Shaping a nanobody against the chitobiose-specific enzyme IIA

The nanobody covers a largely helical surface of its target, the N,N'-diacetylchitobiose-specific phosphotransferase enzyme IIA component. Hydrophobic side chains and small glycine and serine residues make up much of this site, alongside glutamates, histidines and an arginine. All structures and outcomes here are computed, and none has been tested by experiment.

Target sequence: MEDLETIIMELLVNAGSARSSALTALQLARKGDFAAAEQAMAESHEFVKHAHKIQTQLIGLDEGSGKLPVNLITVHSQDHLMNAMVIQDLATDMIELYRRIPQ

Starting nanobody: EVQLLESGGGLVQPGGSLRLSCAASGFIFSLFPMYWVRQAPGKGPEWVSTIMDDPDSTYYADSVKGRFTISRDNSKNTLYLQMNSLRAEDTAVYYCAKLGLDDGGSIKEYRGQGTLVTVSS

The two are predicted to dock like this:
């Protein structure tokens, strides 16, 4: 059984990588490389998908009964996932703006 | 392509210190979380420490808390691990790592070839 420390670290790294890939997509779109930007956004979505699997594991372990201890690092890992999802939403719109700028 | 190269390993006595470095290229280093894993002889890999793109956001395995410090210099694309108060159980090959995707779109851990740390009298 993987301990909670490792599960939370895995969530943190996947959430952070999702955010990173979305920001990379934005930089690629700024340069006009929209095919690469779409690939980087797809990468970002894969990281969020995996982070959600980990989050579902955590929810299942807790079962709403408080079996899983809640501490600041557990809450903090959820913040990183939320931030990644917000960045994905904003990056999507900003990439569309770059598409509409004459090249 | 992602390239990671660890250095700074060596032989040290218990209680000693070492500083590991990891030179990174092939991605925007400053945007990505980075981490260290280690693998002792005959054992599986063990997570050691993680640093987010924000260098103040650091995390440690309980086995190394208070003794190891992870850091990064985004201007030099370099990750560090300062290891103090070394013990025999810290003997391992140390790898710096990041997550990415392989050619098939699956999540893959990228790591370098590693640097050996031996803690022995």
């Amino acid at each position: 059984m993987e301990d909670l420390e490792t599960i939370i670290m895995e969530l943190l790294v996947n959430a952070g990588s999702a955010r990173s890939s979305a920001l990379t997509a934005l930089q690629l779109a700024r340069k006009g490389d929209f095919a690469a930007a779409e690939q980087a956004m797809a990468e970002s979505h894969e990281f969020v998908k995996h982070a959600h699997k980990i989050q579902t594991q955590l929810i299942g372990l807790d079962e709403g009964s408080g079996k899983l201890p809640v501490n600041l690092i557990t809450v903090h890992s959820q913040d990183h996932l939320m931030n990644a999802m917000v960045i994905q939403d904003l990056a999507t719109d900003m990439i569309e703006l770059y598409r509409r700028i004459p090249q | 392509e992602v390239q990671l190269l660890e250095s700074g390993g060596g032989l040290v006595q218990p209680g000693g210190s070492l500083r590991l470095s990891c030179a990174a290229s092939g991605f925007i280093f400053s945007l990505f979380p980075m981490y260290w894993v280690r693998q002792a002889p005959g054992k599986g890999p063990e997570w050691v420490s993680t640093i987010m793109d924000d260098p103040d956001s650091t995390y440690y395995a309980d086995s190394v808390k208070g003794r190891f410090t992870i850091s990064r210099d985004n201007s030099k694309n370099t990750l560090y691990l300062q290891m103090n108060s070394l013990r025999a159980e810290d003997t391992a090959v140390y790898y710096c790592a990041k997550l990415g995707l392989d050619d098939g779109g699956s999540i893959k851990e990228y790591r370098g070839q590693g640097t050996l740390v031996t803690v022995s009298s």

Numbering runs sequentially along each chain, without an antibody scheme. The nanobody's CDR1 loop lies along the target from Val13 to Leu23, CDR2 reaches Arg19, His76 and His80, and CDR3 covers the area around Phe47. Substitutions are always in the nanobody, and each trial modifies the current lead, initially the starting design.

1. Tryptophan goes in place of Thr50, which grazes target Met9 and Val13, and tyrosine in place of Leu101, which rests against target Glu43. The result is a much poorer predicted binder. No reliable complex emerges, so crowding by the larger rings is only a possibility.

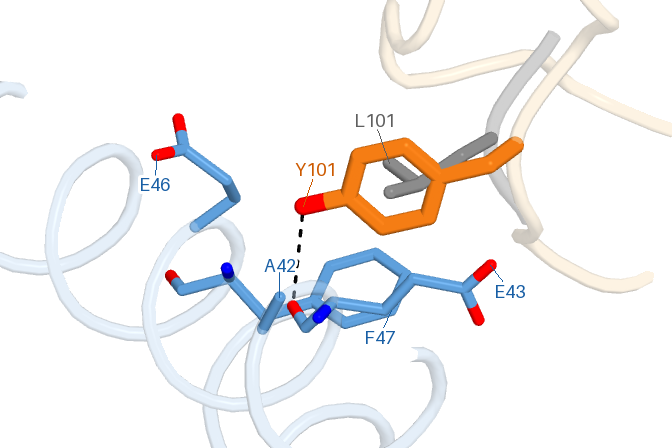
Tyrosine (orange) in place of Leu101 (gray), with target Glu43, Glu46 and Phe47 (blue). In every panel, a dashed line is a polar contact in that particular model; only those that persist from model to model count as bonds in the text.

2. This trial puts arginine in place of Leu101, beside target Glu43, and lysine in place of Gly105, which scarcely reaches target Glu46. Predicted binding is much poorer. Both keep the same neighbours without forming salt bridges, and the contacts do not explain the drop.

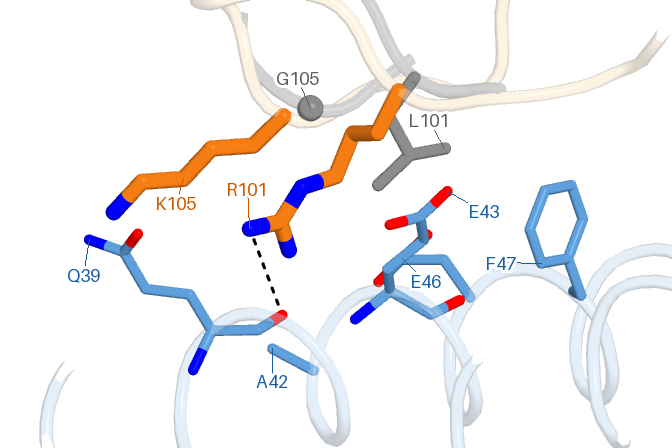
Arginine in place of Leu101 and lysine in place of Gly105, with target Glu43, Glu46 and Phe47.

3. Isoleucine goes in place of Phe32, arginine in place of Tyr35 and tyrosine in place of Leu99. On the target, the first old residue touches Ser20, the second Val13, and the third Val13, Asn14 and Phe47. This makes a far poorer predicted binder, with no dependable pose. Charge beside Val13 or bulk at position 99 could be responsible.

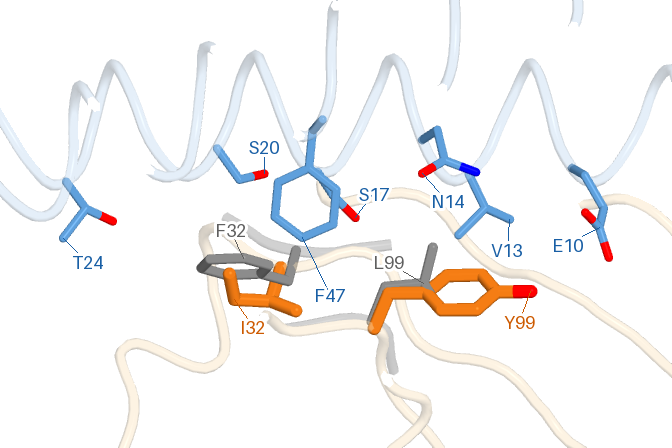
Tyrosine in place of Leu99 and isoleucine in place of Phe32, with target Val13, Ser20 and Phe47.

4. Valine is tried in place of Tyr59, which contacts target Leu12 and Ile73 and hydrogen-bonds to His76. Predicted binding is about the same, and the current lead stays. Valine keeps the aliphatic contacts, while nanobody Ser57 takes up a hydrogen bond to His76, perhaps compensating.

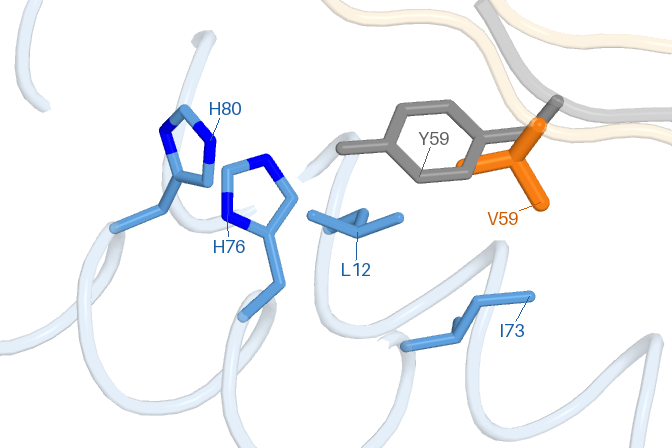
Valine in place of Tyr59, with target Leu12, Ile73 and His76.

5. Tryptophan goes in place of Phe32, which touches target Ser20, and valine in place of Thr50, which skims target Met9 and Val13. The variant is a better predicted binder and becomes the current lead. Trp32 spreads across target Ser17, Ser20, Ser21 and Phe47, while Val50 settles against Met9 and Val13. Either the broader ring or the exchange of a hydroxyl for a methyl on a hydrophobic patch could supply the gain.

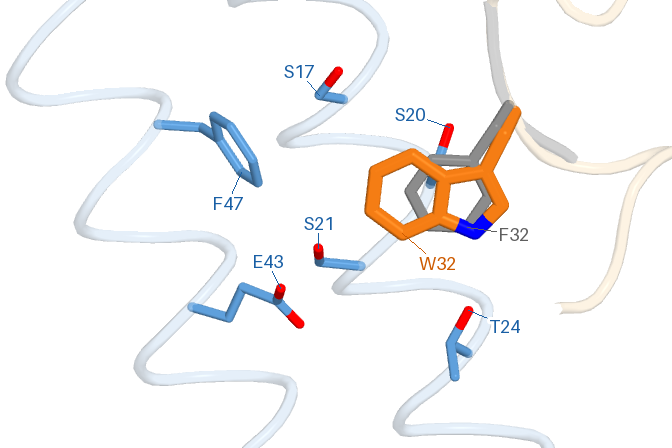
Tryptophan in place of Phe32, with target Ser17, Ser20, Ser21 and Phe47.

6. The substitutions are phenylalanine in place of Leu99, which meets target Val13, Asn14 and Phe47, and tryptophan in place of Leu101, now against target Glu43 and Glu46. A poorer predicted binder results. Phe99 keeps leucine's partners, and Trp101 reaches target Ser21, Ala40, Glu43 and Phe47. Despite that reach, the rings may be too bulky for CDR3 to sit comfortably.

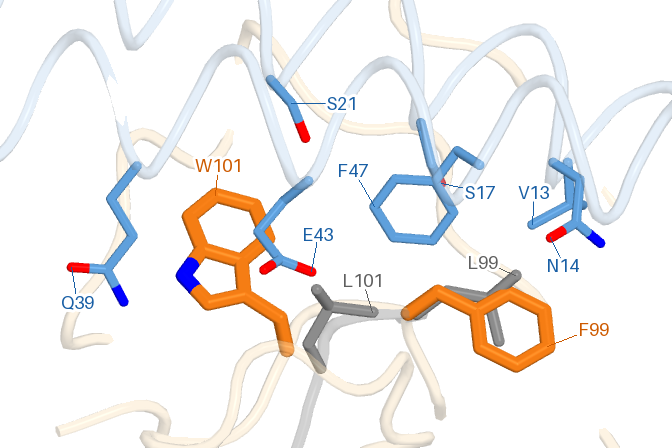
Phenylalanine in place of Leu99 and tryptophan in place of Leu101, with target Val13, Glu43 and Phe47.

7. Phenylalanine goes in place of Leu31, asparagine in place of Pro33 and threonine in place of Met52. Leu31 touches target Leu23 and makes a backbone hydrogen bond to Ser20, Pro33 covers target Gly16 and Ser17, and Met52 meets target His80. Predicted binding is much poorer, and the nanobody cannot be placed reliably. Losing proline's fit over small residues is one possible cause.

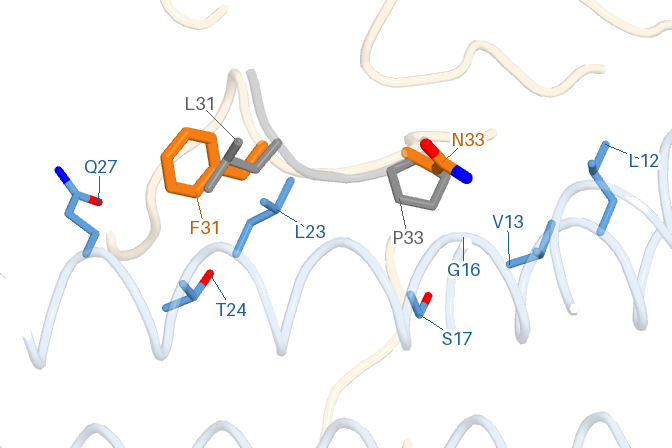
Phenylalanine in place of Leu31 and asparagine in place of Pro33, with target Gly16, Ser17 and Leu23.

8. Valine is tried in place of Leu101, which lies against target Glu43 and Glu46. This gives a better predicted binder, adopted as the current lead. Val101 keeps both glutamates and adds target Phe47, while nanobody Ile107 gains Glu46. The shorter side chain probably lets the loop sit closer.

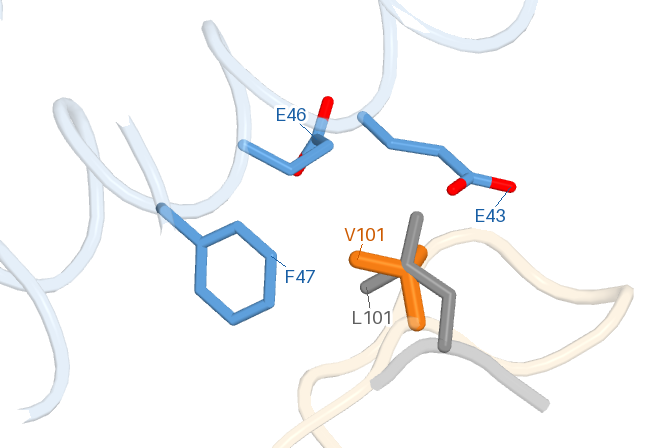
Valine in place of Leu101, with target Glu43, Glu46 and Phe47.

9. Histidine goes in place of Trp32, which spans the target's serines and Phe47, and alanine in place of Leu99, which touches target Val13, Asn14 and Phe47. The variant is a comparable predicted binder and is not kept. His32 hydrogen-bonds to target Ser20 as nanobody Leu31 loses its bond there, and Ala99 retains only Phe47. Some of the lost packing may be dispensable.

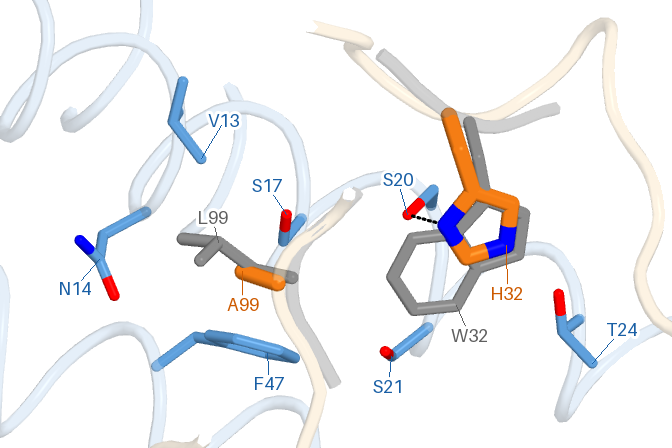
Histidine in place of Trp32 and alanine in place of Leu99, with target Val13, Ser20 and Phe47.

10. This trial puts asparagine in place of Leu31, histidine in place of Pro33 and tyrosine in place of Asp53. The first two old residues cover target Gly16, Ser17, Ser20 and Leu23, while Asp53 forms a salt bridge with target Arg19. The design is a much poorer predicted binder. Asn31 hydrogen-bonds to target Thr24 and Gln27 but leaves Leu23, His33 touches only Gly16, and Tyr53 hydrogen-bonds to Arg19. New polar bonds, which compete with water, may not repay the lost packing.

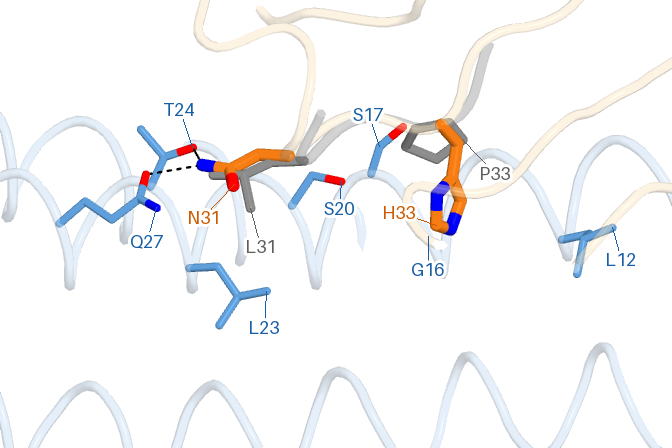
Asparagine in place of Leu31 and histidine in place of Pro33, with target Gly16, Leu23, Thr24 and Gln27.

11. Lysine goes in place of Leu99, against target Val13, Asn14 and Phe47, and valine in place of Gly105, which brushes target Glu46. Predicted binding hardly changes, so the current lead stands. Lys99 forms a salt bridge with target Glu10 while still touching Val13 and Phe47, apparently a fair exchange for leucine. Val105 finds no lasting contact.

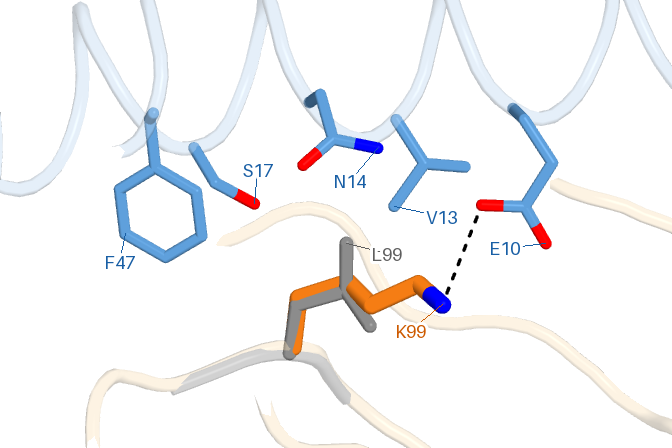
Lysine in place of Leu99, with target Glu10, Val13 and Phe47.

12. Lysine is tried in place of Tyr59, which contacts target Met9, Leu12 and Ile73 and hydrogen-bonds to His76. It yields neither a better nor a poorer predicted binder and is set aside. Lys59 keeps the hydrophobic partners and pairs with target Glu5, but nanobody Asp62 loses its backbone hydrogen bond there. Gains and losses plausibly cancel.

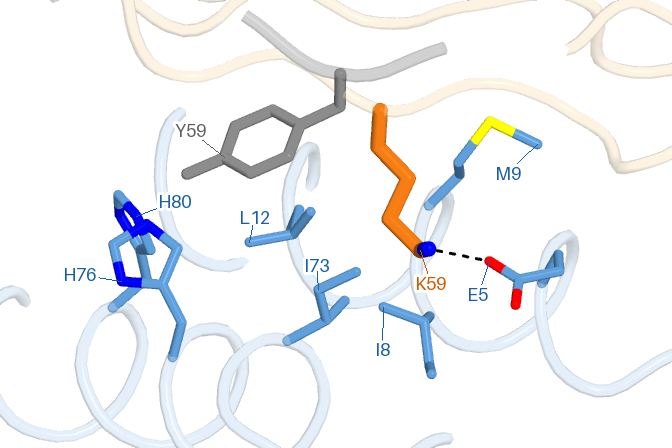
Lysine in place of Tyr59, with target Glu5, Met9, Leu12 and Ile73.

13. Tyrosine goes in place of Asp53, glutamate in place of Ser57 and alanine in place of Leu99. Asp53 pairs with target Arg19, Ser57 has no stable partner, and Leu99 touches target Val13, Asn14 and Phe47. The combination is a better predicted binder and becomes the current lead. Tyr53 lies over target Gly16 and Arg19 and hydrogen-bonds to His80, Glu57 hydrogen-bonds to target His76 and His80, and Ala99 keeps Phe47. Engaging the histidines probably helps, although no substitution is tested alone.

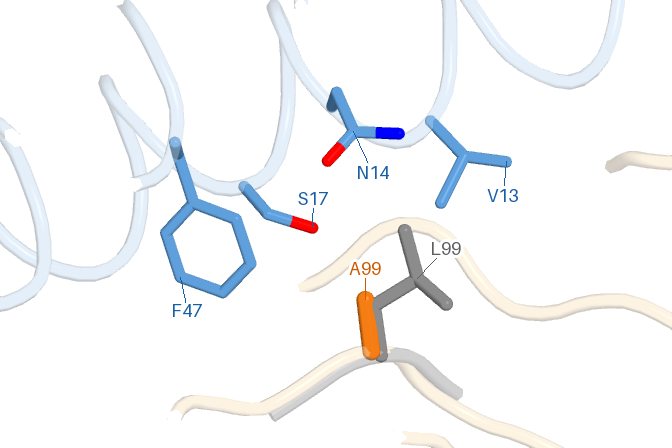
Alanine in place of Leu99, with target Val13, Asn14 and Phe47.

14. Leucine goes in place of Val101, which meets target Glu43, Glu46 and Phe47, and valine in place of Ile107, which meets target Glu46, Phe47 and His50. Together they make a poorer predicted binder. Leu101 keeps the same partners, but Val107 loses Glu46 and nanobody Pro33 loses target Ser17. This fits the earlier preference for Val101, though shortening residue 107 may contribute.

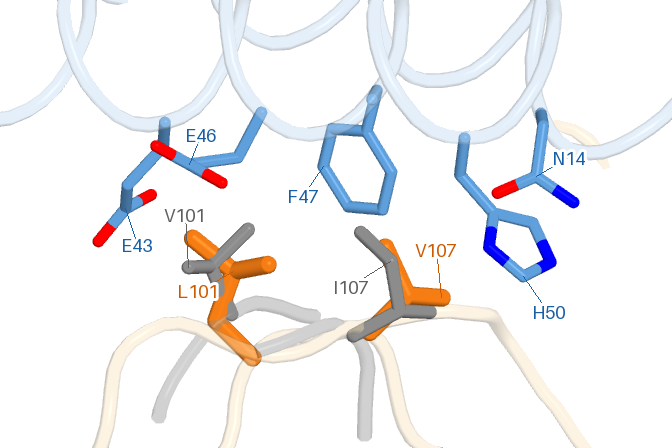
Valine in place of Ile107 and leucine in place of Val101, with target Glu46, Phe47 and His50.

15. The substitutions are leucine in place of Ile28, beside target Gln27, and serine in place of Tyr59, now against target Met9, Leu12 and Ile73. Predicted binding holds about level, and neither is retained. Leu28 still meets Gln27, while Ser59 keeps only Met9, again suggesting that this tyrosine is dispensable.

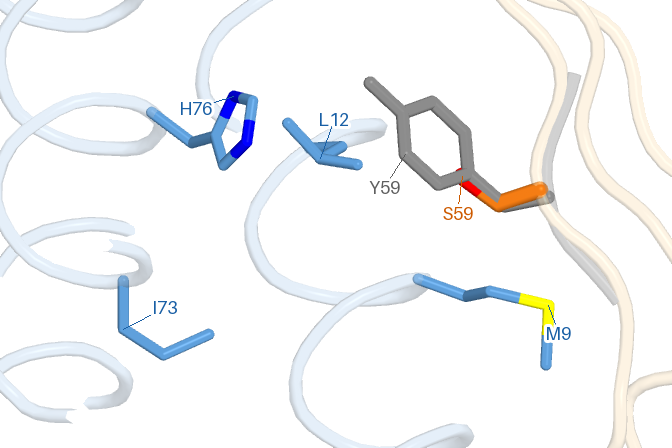
Serine in place of Tyr59, with target Met9, Leu12 and Ile73.

16. Phenylalanine goes in place of Leu31, tyrosine in place of Ala99 and glutamine in place of Val101. Leu31 contacts target Ser20 and Leu23, the other two share target Phe47, and Val101 also meets target Glu43 and Glu46. A far poorer predicted binder emerges. Phe31 adds target Thr24 and Gln27, Tyr99 adds target Val13 and Asn14, and Gln101 hydrogen-bonds to the Glu43 backbone but leaves Phe47. The larger side chains may spoil the close fit.

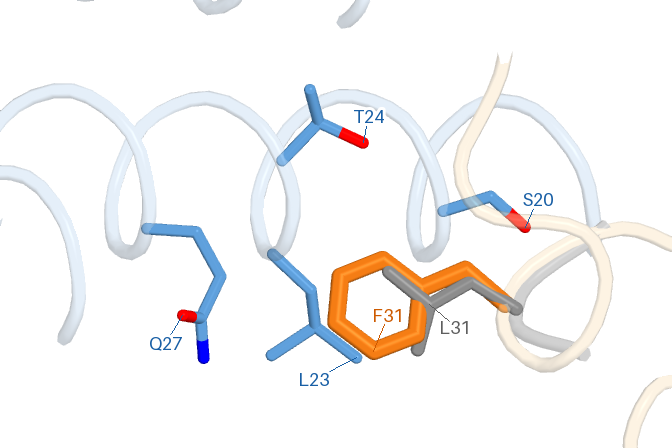
Phenylalanine in place of Leu31, with target Ser20, Leu23, Thr24 and Gln27.

17. This trial puts glutamate in place of Val50, on target Met9 and Val13, and valine in place of Ala99, on target Phe47. Predicted binding is much poorer. Val99 adds Val13, but Glu50 loses Met9, and nanobody Trp47 loses target Thr6, Glu10 and Val13. Placing a charge against the hydrophobic patch is the likelier cause.

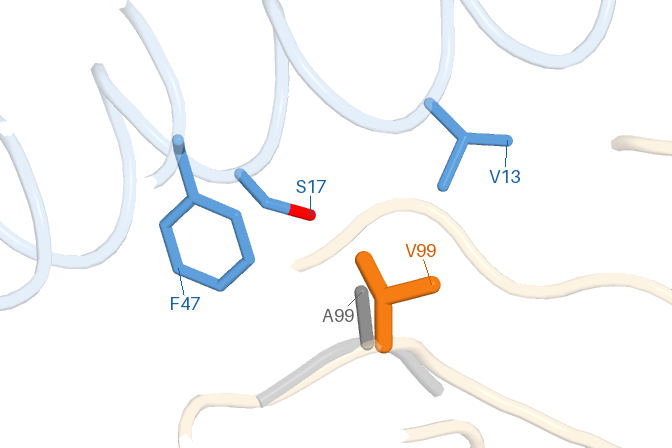
Valine in place of Ala99, with target Val13, Ser17 and Phe47.

18. Tryptophan goes in place of Tyr35, which touches target Val13, and tyrosine in place of Ala99, which touches target Phe47. The variant is a poorer predicted binder. Trp35 keeps Val13, and Tyr99 adds target Val13, Asn14 and a hydrogen bond to Glu10. Nanobody Trp47 loses Glu10 and Val13, suggesting that the larger rings displace it.

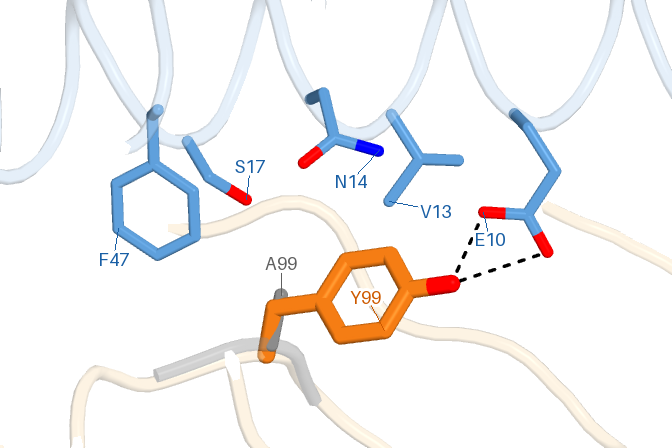
Tyrosine in place of Ala99, with target Glu10, Val13, Asn14 and Phe47.

The best design is the lead from trial 13, carrying Trp32, Val50, Tyr53, Glu57, Ala99 and Val101. It is a much better predicted binder than the starting nanobody, and its interface is modelled with confidence.

Final nanobody: EVQLLESGGGLVQPGGSLRLSCAASGFIFSLWPMYWVRQAPGKGPEWVSVIMYDPDETYYADSVKGRFTISRDNSKNTLYLQMNSLRAEDTAVYYCAKAGVDDGGSIKEYRGQGTLVTVSS

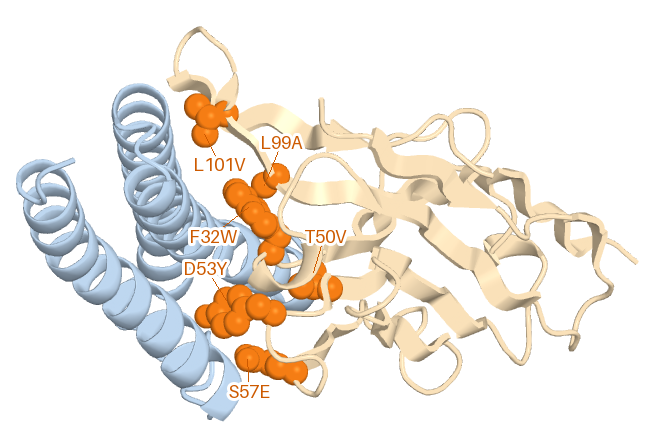
The final complex, with the target pale blue, the nanobody pale orange and the side chains that differ from the start as orange spheres.

The predictions favor a close, largely hydrophobic fit to these helices. Nanobody Tyr35, Trp47 and Val50 cover the patch around target Met9 and Val13, while Leu31, Trp32 and Pro33 of CDR1 follow the target from Gly16 to Leu23. Around target Phe47, the favored side chains are aliphatic: Ala99, Val101 and Ile107, with Val101 the only improvement shown in isolation. Target His76 and His80 appear to suit hydrogen-bonding partners such as nanobody Tyr53 and Glu57, whereas position 59 accepts varied side chains.

The predictions disfavor designs with aromatic rings at nanobody position 99, residues larger than valine at 101, tryptophan or glutamate at 50, or replacements for Leu31, Pro33 and Tyr35, although most of this evidence comes from combined substitutions. Touching more of the target does not by itself make a better predicted binder.